Target, the Ecp2 effector protein domain-containing protein from Leotiomycetes (possibly a single domain of it): MLAKPLLILGLMAIASSFQIPQGATDGVYRAYINESGDEVHELIPAGAIDISPRVPMKHDALSAGLAKRGEAWCGCGFGMDHGSCDGANNALSKQLNNGGIINGGMSFYSVVGSSVAFLCNRDSFPAQVFSGTVVIGARQVTAACGYYIAGTWRVDGFKAMDYGYMNWNNGLNICGNAENSHQHHC

Starting design, a 67-residue helical minibinder: KIYARFKKLMRRFADENPNYALVFIQYADEFEEIIDESEKKGESEDVTFKKLKKHMLKIVEEYKKEQ

Folding the sequences together gives this model.
């Protein structure tokens, strides 16, 4: 488990996969691989944003590039509990109202009940994300897969990001090895 | 690919001063728009790269003035 071969690109998948810890409570988490090669999951306190202050110059265009360059993957077509799915997405979005930074290979994810919503940075370069990132991703998945069907929106461009939501339970992975990832075959 | 080439340039700046990475990521939509417009015009990768580099260097200059 410790040797995730991020340097092996034979499957063109560079994103880390993370296993949500047993007994995870509702909340928004950051996941990453530390210097020792350990998978770390940290609850994010409200307002924990570390970005240089600047006045956004293109508020209305914040997510425009993301919508133009992605494709959706509906996994196996699993339906989701509506309340939990909405709750996970809303919590993730609210956590990112003032923006957040996802370092390379990291994830932000939100657990609410039976649902997880996630953002995964497949790049080595950091990416700034906002609540609009979640809103656009959810719209793209819904447009492709239908309402409340587990899915992933993959963007390749300046930001190499996955957004998705799915049912979860102990031991399920998010990001690269998620049931609804581009790499999963039903 | 233009993304990989440009990201390599940004990473060289970030290696000298990690604050450059934090600055550049705030302009991601602007870099994407430059790429989108260049693709619509059918411009070569070299032309697109020069536009991206020019924009990035303007950002660096503004950052330095604020220090």
């Amino acid at each position: 488990m410790l040797a995730k071969p991020l340097l092996i690109l034979g499957l063109m998948a560079i994103a880390s996969s993370f296993q949500i810890p047993q007994g995870a409570t509702d909340g928004v988490y950051r996941a990453y691989i530390n210097e020792s090669g350990d998978e770390v999951h940290e609850l994010i306190p409200a307002g924990a944003i570390d970005i240089s202050p600047r006045v956004p110059m293109k508020h209305d265009a914040l997510s425009a590039g993301l919508a133009k360059r992605g494709e959706a993957w509906c996994g196996c077509g699993f339906g989701m509990d509506h309340g939990s799915c909405d709750g996970a997405n809303n919590a993730l979005s609210k956590q990112l109202n003032n923006g957040g930074i996802i370092n390379g290979g990291m994830s932000f994810y939100s657990v609410v009940g039976s649902s997880v919503a996630f953002l995964c940075n497949r790049d080595s370069f950091p990416a700034q994300v906002f609540s609009g990132t979640v809103v656009i991703g959810a719209r793209q998945v819904t447009a492709a897969c239908g309402y409340y069907i587990a899915g992933t929106w993959r963007v390749d461009g300046f930001k190499a990001m996955d957004y998705g939501y799915m049912n979860w339970n102990n031991g399920l992975n998010i990001c690269g090895n998620a049931e609804n990832s581009h790499q999963h075959h039903c | 690919k233009i993304y990989a080439r440009f990201k390599k340039l940004m990473r060289r700046f970030a290696d000298e001063n990690p604050n450059y990475a934090l600055v550049f990521i705030q302009y991601a939509d602007e870099f994407e728009e430059i790429i989108d417009e260049s693709e619509k015009k059918g411009e070569s990768e070299d032309v697109t790269f020069k536009k991206l580099k020019k924009h990035m260097l303007k950002i660096v200059e503004e950052y330095k003035k604020e220090q």

The site consisted mainly of target loops. Binder helices 1 and 2 surrounded target F158 and covered a hydrophobic patch formed by I101, F125 and P126, while target R69 and D123 supplied salt bridges. All structures and outcomes here reflect a computational prediction of the interface, not an experiment.

## Round 1: Y3R, D29Q

Binder Y3 hydrogen-bonded to target R69 and lay against G157 and F158, while binder D29 grazed target A61, L62 and S63. Predicted affinity fell with the two changes, and the starting design was retained. The variant could not be placed reliably, leaving the cause unclear.

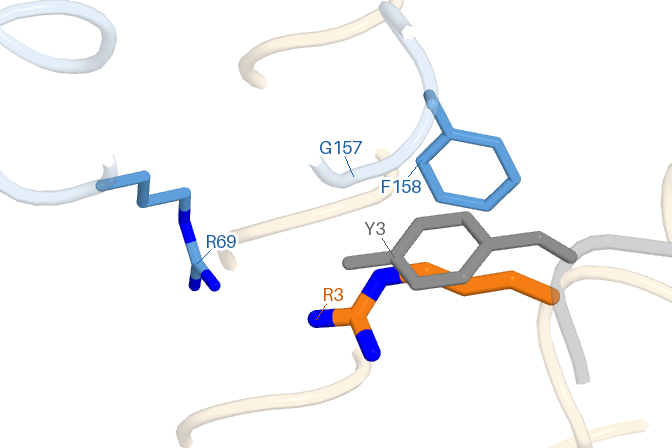
Y3R, with the old side chain in gray, the new one in orange and target R69, G157 and F158 in blue. Throughout, dashed lines are the polar contacts of just the one model drawn; the text counts only contacts that most of the models share.

## Round 2: K7I, D29A, D36E

Binder K7 formed a salt bridge with target D123 and hydrogen-bonded to the backbone of G157 and F158. Binder D36 paired with target R69, and binder D29 was marginal. The modelled interface deteriorated sharply, with no dependable binding mode, and the changes were dropped. Isoleucine cannot make lysine's polar contacts, which may have contributed.

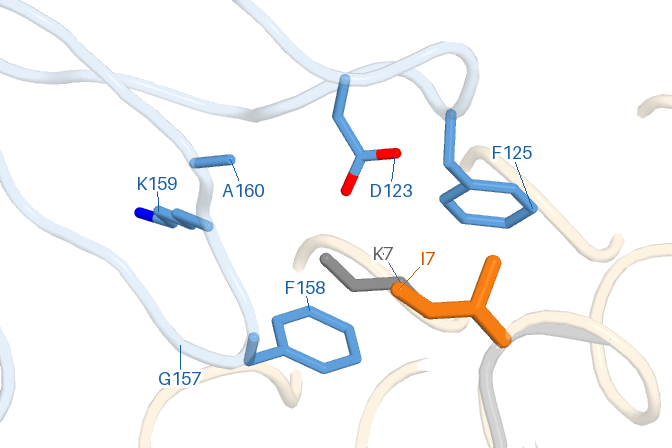
K7I beside target D123, G157 and F158.

## Round 3: L22I, I25S

Binder L22 only brushed target S52 and I101, whereas binder I25 rested on target I101, F125, P126 and Q128. The variant was predicted to bind more tightly and became the parent sequence.

The binder shifted, bringing I22 against target V55, I101, P126 and Q128. Binder S25 touched target A127, hydrogen-bonded to the Q128 backbone and used its own backbone to bond with K159. The smaller residue may have let helix 2 approach the target strand while I22 took over the hydrophobic packing, although neither change was tested alone.

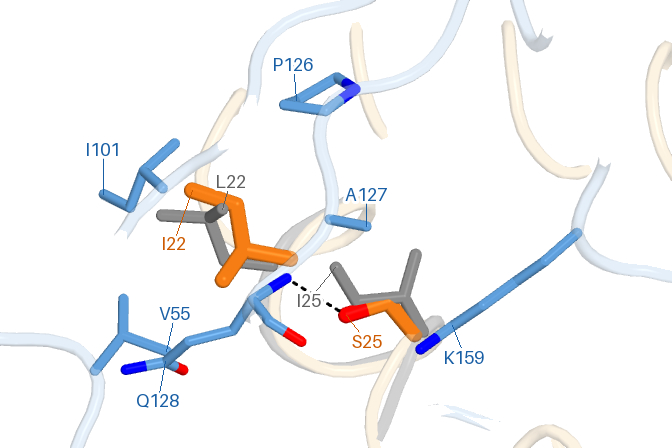
I25S and L22I with target V55, I101, P126, A127, Q128 and K159.

## Round 4: Y3R, D29Q

In the new parent sequence, Y3 contacted target G157 and F158, and binder D29 hydrogen-bonded to target S63. This pair of changes again underperformed in silico and was discarded. Binder R3 kept the packing but approached the like-charged target R69. Binder Q29 touched target G65 instead of bonding to S63, and binder S25 lost its bond to target Q128. The missing hydrogen bonds could explain the decline.

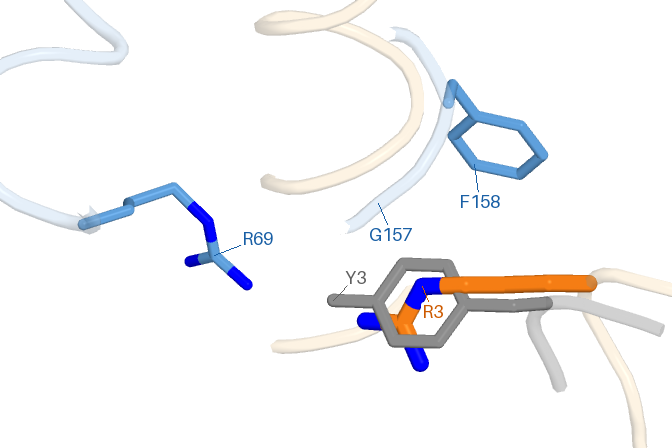
Y3R near target R69, G157 and F158.

## Round 5: Y3L, F6V

Both binder aromatics, Y3 and F6, lay against target F158, with Y3 also reaching target G157. Predicted affinity fell steeply, so the parent sequence stood. No reliable complex emerged; the smaller side chains may have left the target ring poorly covered.

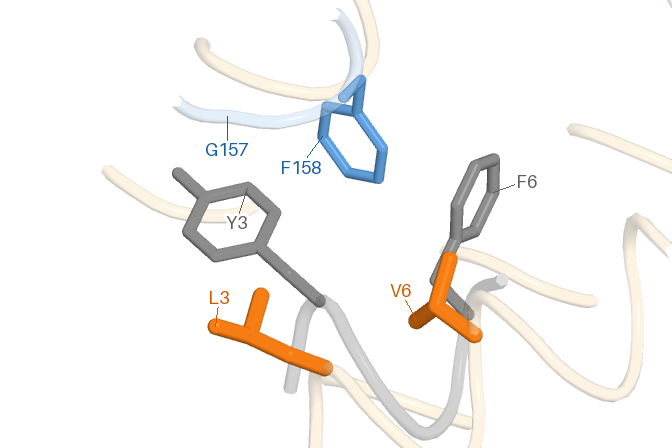
Y3L and F6V beside target G157 and F158.

## Round 6: Y3R, R11E, F24L

Binder Y3 touched target G157 and F158, binder R11 leaned on target F125, and binder F24 had no consistent target partner. The modelled interface improved, and all three changes were carried forward.

Binder E11 hydrogen-bonded to target S124, while binder R3 preserved the packing, again close to target R69. Elsewhere, binder Q26 gained target F130, though contacts with target V55 were lost. The new hydrogen bond may have helped, but its effect was not isolated.

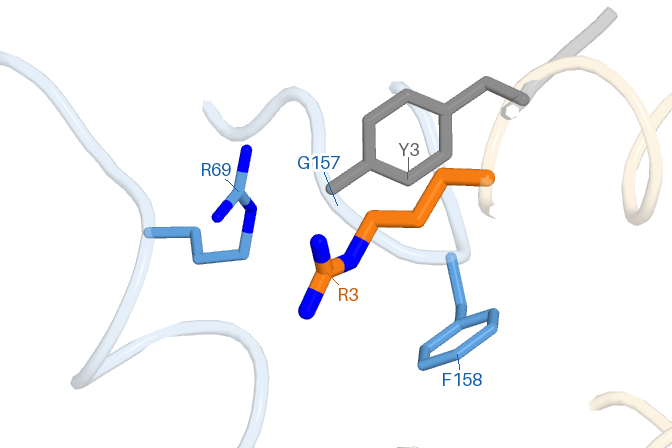
Y3R with target R69, G157 and F158.

## Round 7: M10Q, A21L

Binder M10 and A21 sat on target F125 and P126, respectively. The variant was predicted to bind far more weakly and was set aside. Its placement was uncertain, but glutamine plausibly suited the hydrophobic patch poorly, and leucine may have crowded it.

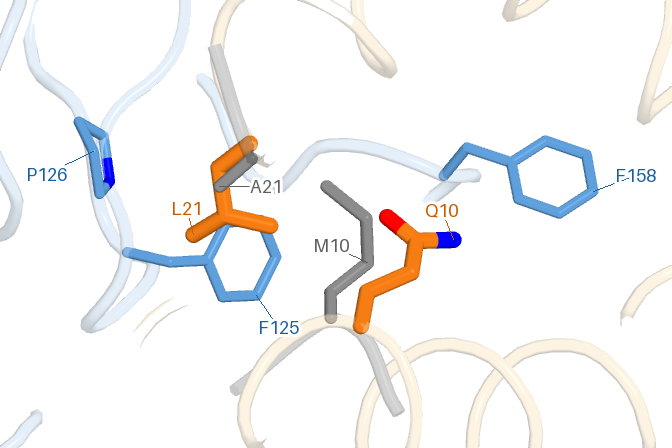
A21L and M10Q near target F125, P126 and F158.

## Round 8: E11N, Q26S, Y27D

Binder E11 hydrogen-bonded to target S124, and binder Q26 to target Q128 and the K58 backbone. Binder Y27 lay along the same lysine. A large fall in predicted affinity left the parent sequence unchanged. Without a trustworthy structure, one possible explanation is that the shorter side chains could not reach these partners.

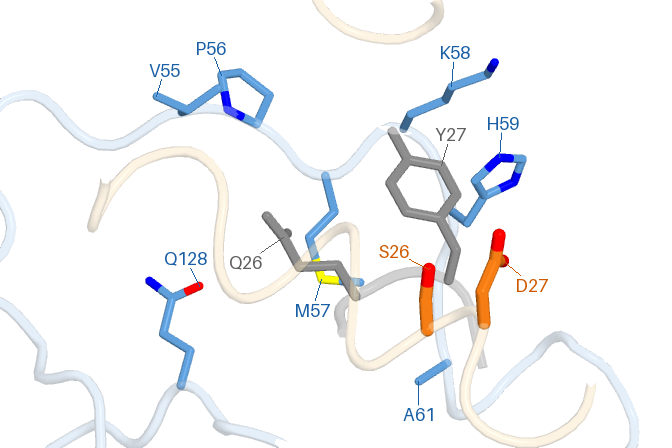
Q26S and Y27D with target P56, K58 and Q128.

## Round 9: M10A, D29E

Binder M10 covered target F125, and binder D29 now rested against target A61 and A64. The pair underperformed badly in silico, gave no settled binding mode and was not kept. Alanine probably sacrificed hydrophobic contact, and the longer glutamate may have fitted poorly despite conserving the charge.

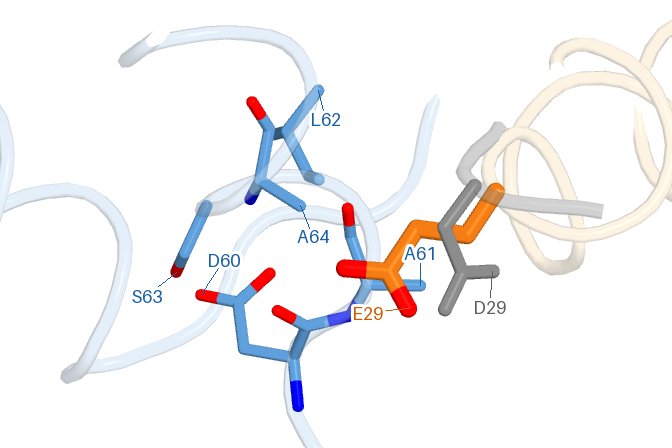
D29E beside target A61, L62, S63 and A64.

## Round 10: E30D, Y63M

Binder E30 formed a salt bridge with target K58, while binder Y63, on helix 3, skimmed target P53, R54 and V55. Binding was predicted to be weaker, and the changes were rejected. Neither new residue held a steady target contact, suggesting that aspartate was too short for the salt bridge and that methionine offered nothing in return.

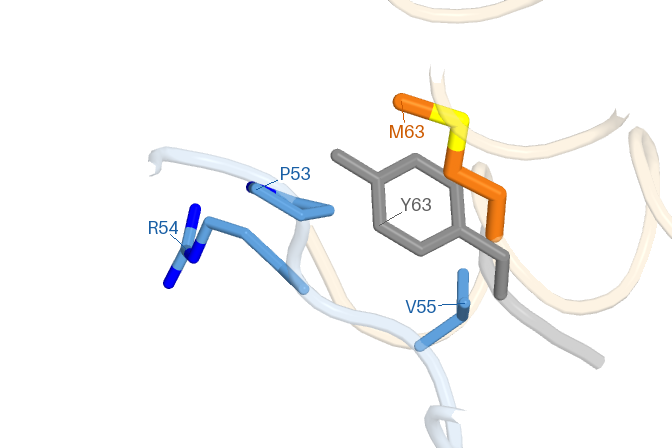
Y63M near target P53, R54 and V55.

## Round 11: R3G, E32R

Binder R3 and E32 both touched target F158, and R3 also met target G157. The modelled interface deteriorated severely, and the parent sequence was retained. The variant had no well-defined placement. Glycine removes side-chain packing and can destabilize a helix, while the new arginine may have been repelled by target R69.

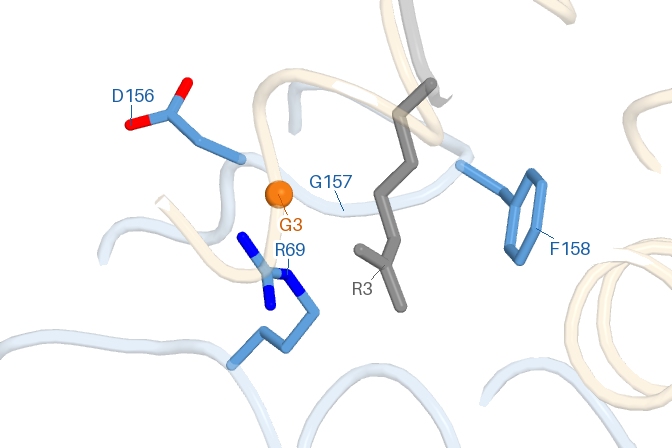
R3G with target R69, D156, G157 and F158.

## Round 12: F6Y, M10R, S25T

Binder F6 and M10 contacted target F158 and F125, respectively, and binder S25 sat against target A127 while bonding to the Q128 backbone. Predicted affinity fell markedly, and none of the changes was kept. No reliable structure showed why, but polar groups beside the target aromatics, or an extra methyl beside the strand, could have been costly.

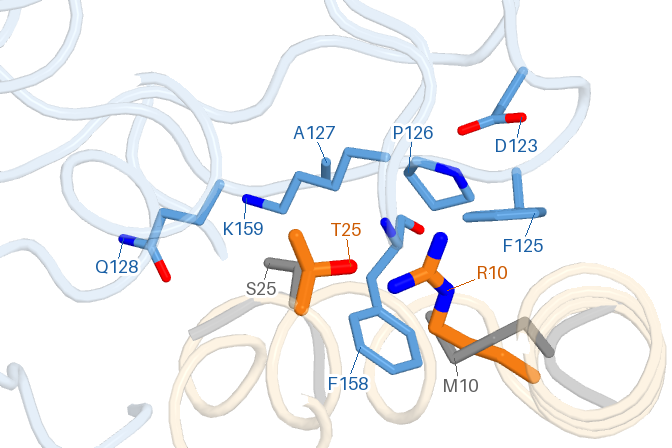
S25T and M10R near target F125, A127 and Q128.

## Round 13: Y27K, D29F

Binder Y27 leaned on target K58, and binder D29 on target A61 and A64. Much weaker binding was predicted, so the variant was dropped. Its geometry was uncertain; repulsion between the lysines and crowding by phenylalanine were both plausible.

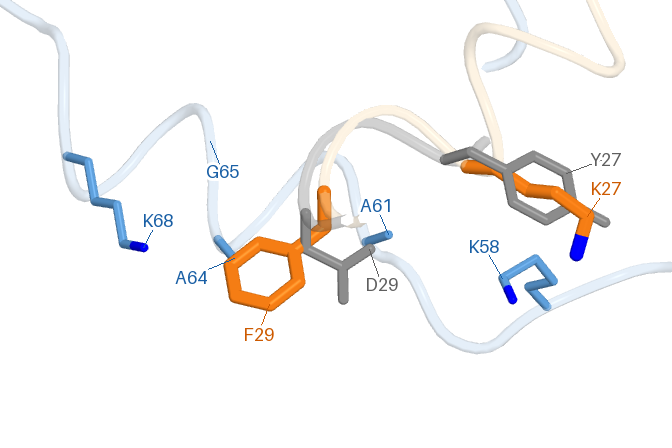
D29F and Y27K beside target K58, A61 and A64.

## Round 14: I22W, D29V

Binder I22 nestled among target I101, P126 and Q128, while binder D29 bordered target A61 and A64. The variant greatly underperformed in silico and was discarded without yielding a dependable complex. Tryptophan may have been too large for its niche, and valine removed a polar group beside the target loop.

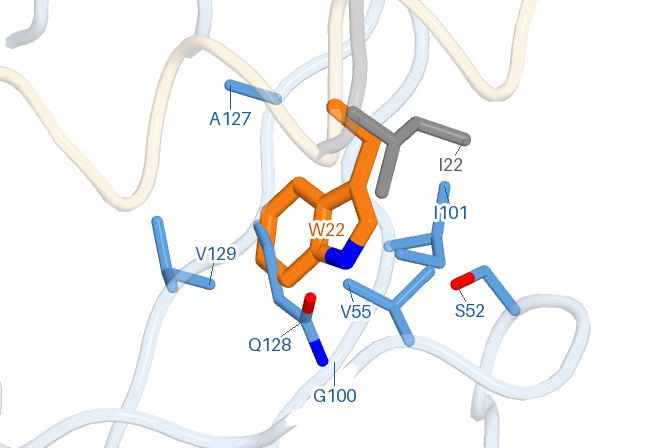
I22W with target V55, I101 and Q128.

## Round 15: R3V, I35W

Binder R3 contacted target G157 and F158 near the positive R69, and binder I35 also touched target F158. Predicted affinity rose, making this the parent sequence. Binder V3 kept the packing without the charge, and binder W35 reached both target R69 and F158. An indole can pack favorably against arginine and aromatic rings alike, which may have helped, but the two changes were not separated.

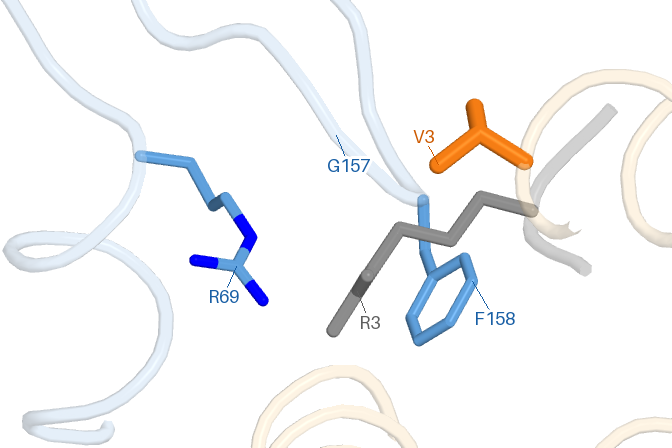
R3V beside target R69, G157 and F158.

## Round 16: V3R, A28V

Binder V3 lay against target G157 and F158, and binder A28 scarcely reached target K159. The variant outperformed the parent sequence in silico and was adopted.

Binder V28 now packed against target K159. Binder R3, though again near target R69, hydrogen-bonded to the D156 backbone, and binder N19 gained a bond to target S52. These additions may have outweighed any repulsion. Since gains accompanied both the removal and the return of arginine, the preference at position 3 remained unresolved.

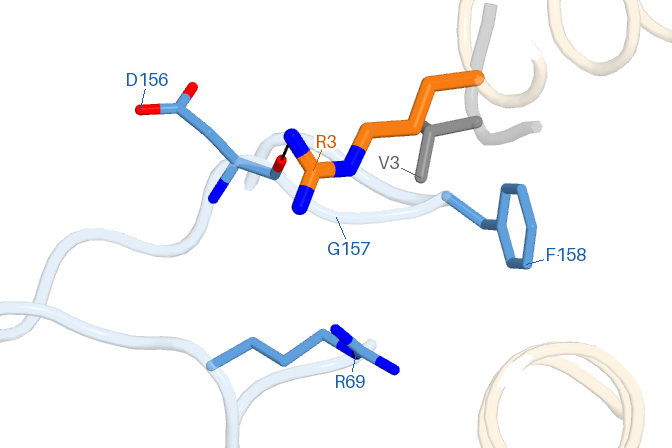
V3R with target R69, D156, G157 and F158.

## Final design and site preferences

The best design came from round 16 and was predicted to bind far more tightly than the start. It carried Y3R, R11E, L22I, F24L, I25S, A28V and I35W: KIRARFKKLMERFADENPNYAIVLSQYVDEFEEIWDESEKKGESEDVTFKKLKKHMLKIVEEYKKEQ

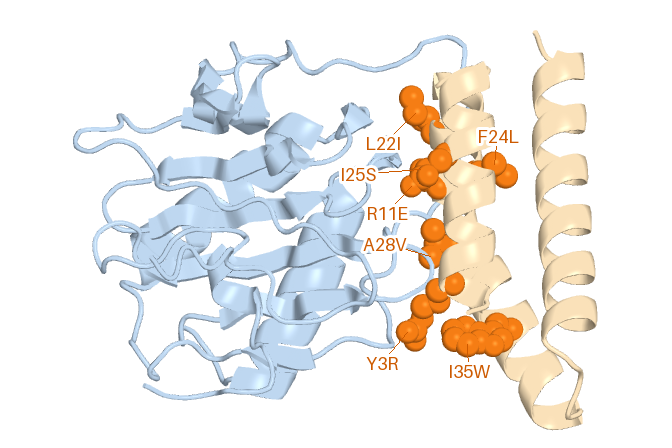
The final complex, with the target in pale blue, the binder in pale orange and side chains differing from the start as orange spheres.

The predictions favored enclosing target F158 with binder aromatics F6, F31 and W35, supported by a packing side chain at position 3. On the hydrophobic patch, they favored nonpolar M10, small A21 and branched I22 in the binder, with a small hydrogen-bonding S25 beside the target strand and V28 against target K159.

Polar contacts framed this core. Binder K7 and E11 engaged target D123 and S124, while binder Q26, Y27 and E30 gathered around target K58. Acidic binder E32 and D36 paired with target R69, and binder Y63 lay along target R54 to P56.

The predictions disfavored replacing binder D29, which bonded to target S63 in the final model: every variant that did so lost ground. Other binder changes to avoid were loss of K7, a polar or very small residue at position 10, extra bulk at 21 or 22, shortening at 26 or 30, and positive charge at 27 or 32. Because every round combined changes, these single-position preferences remain inferences.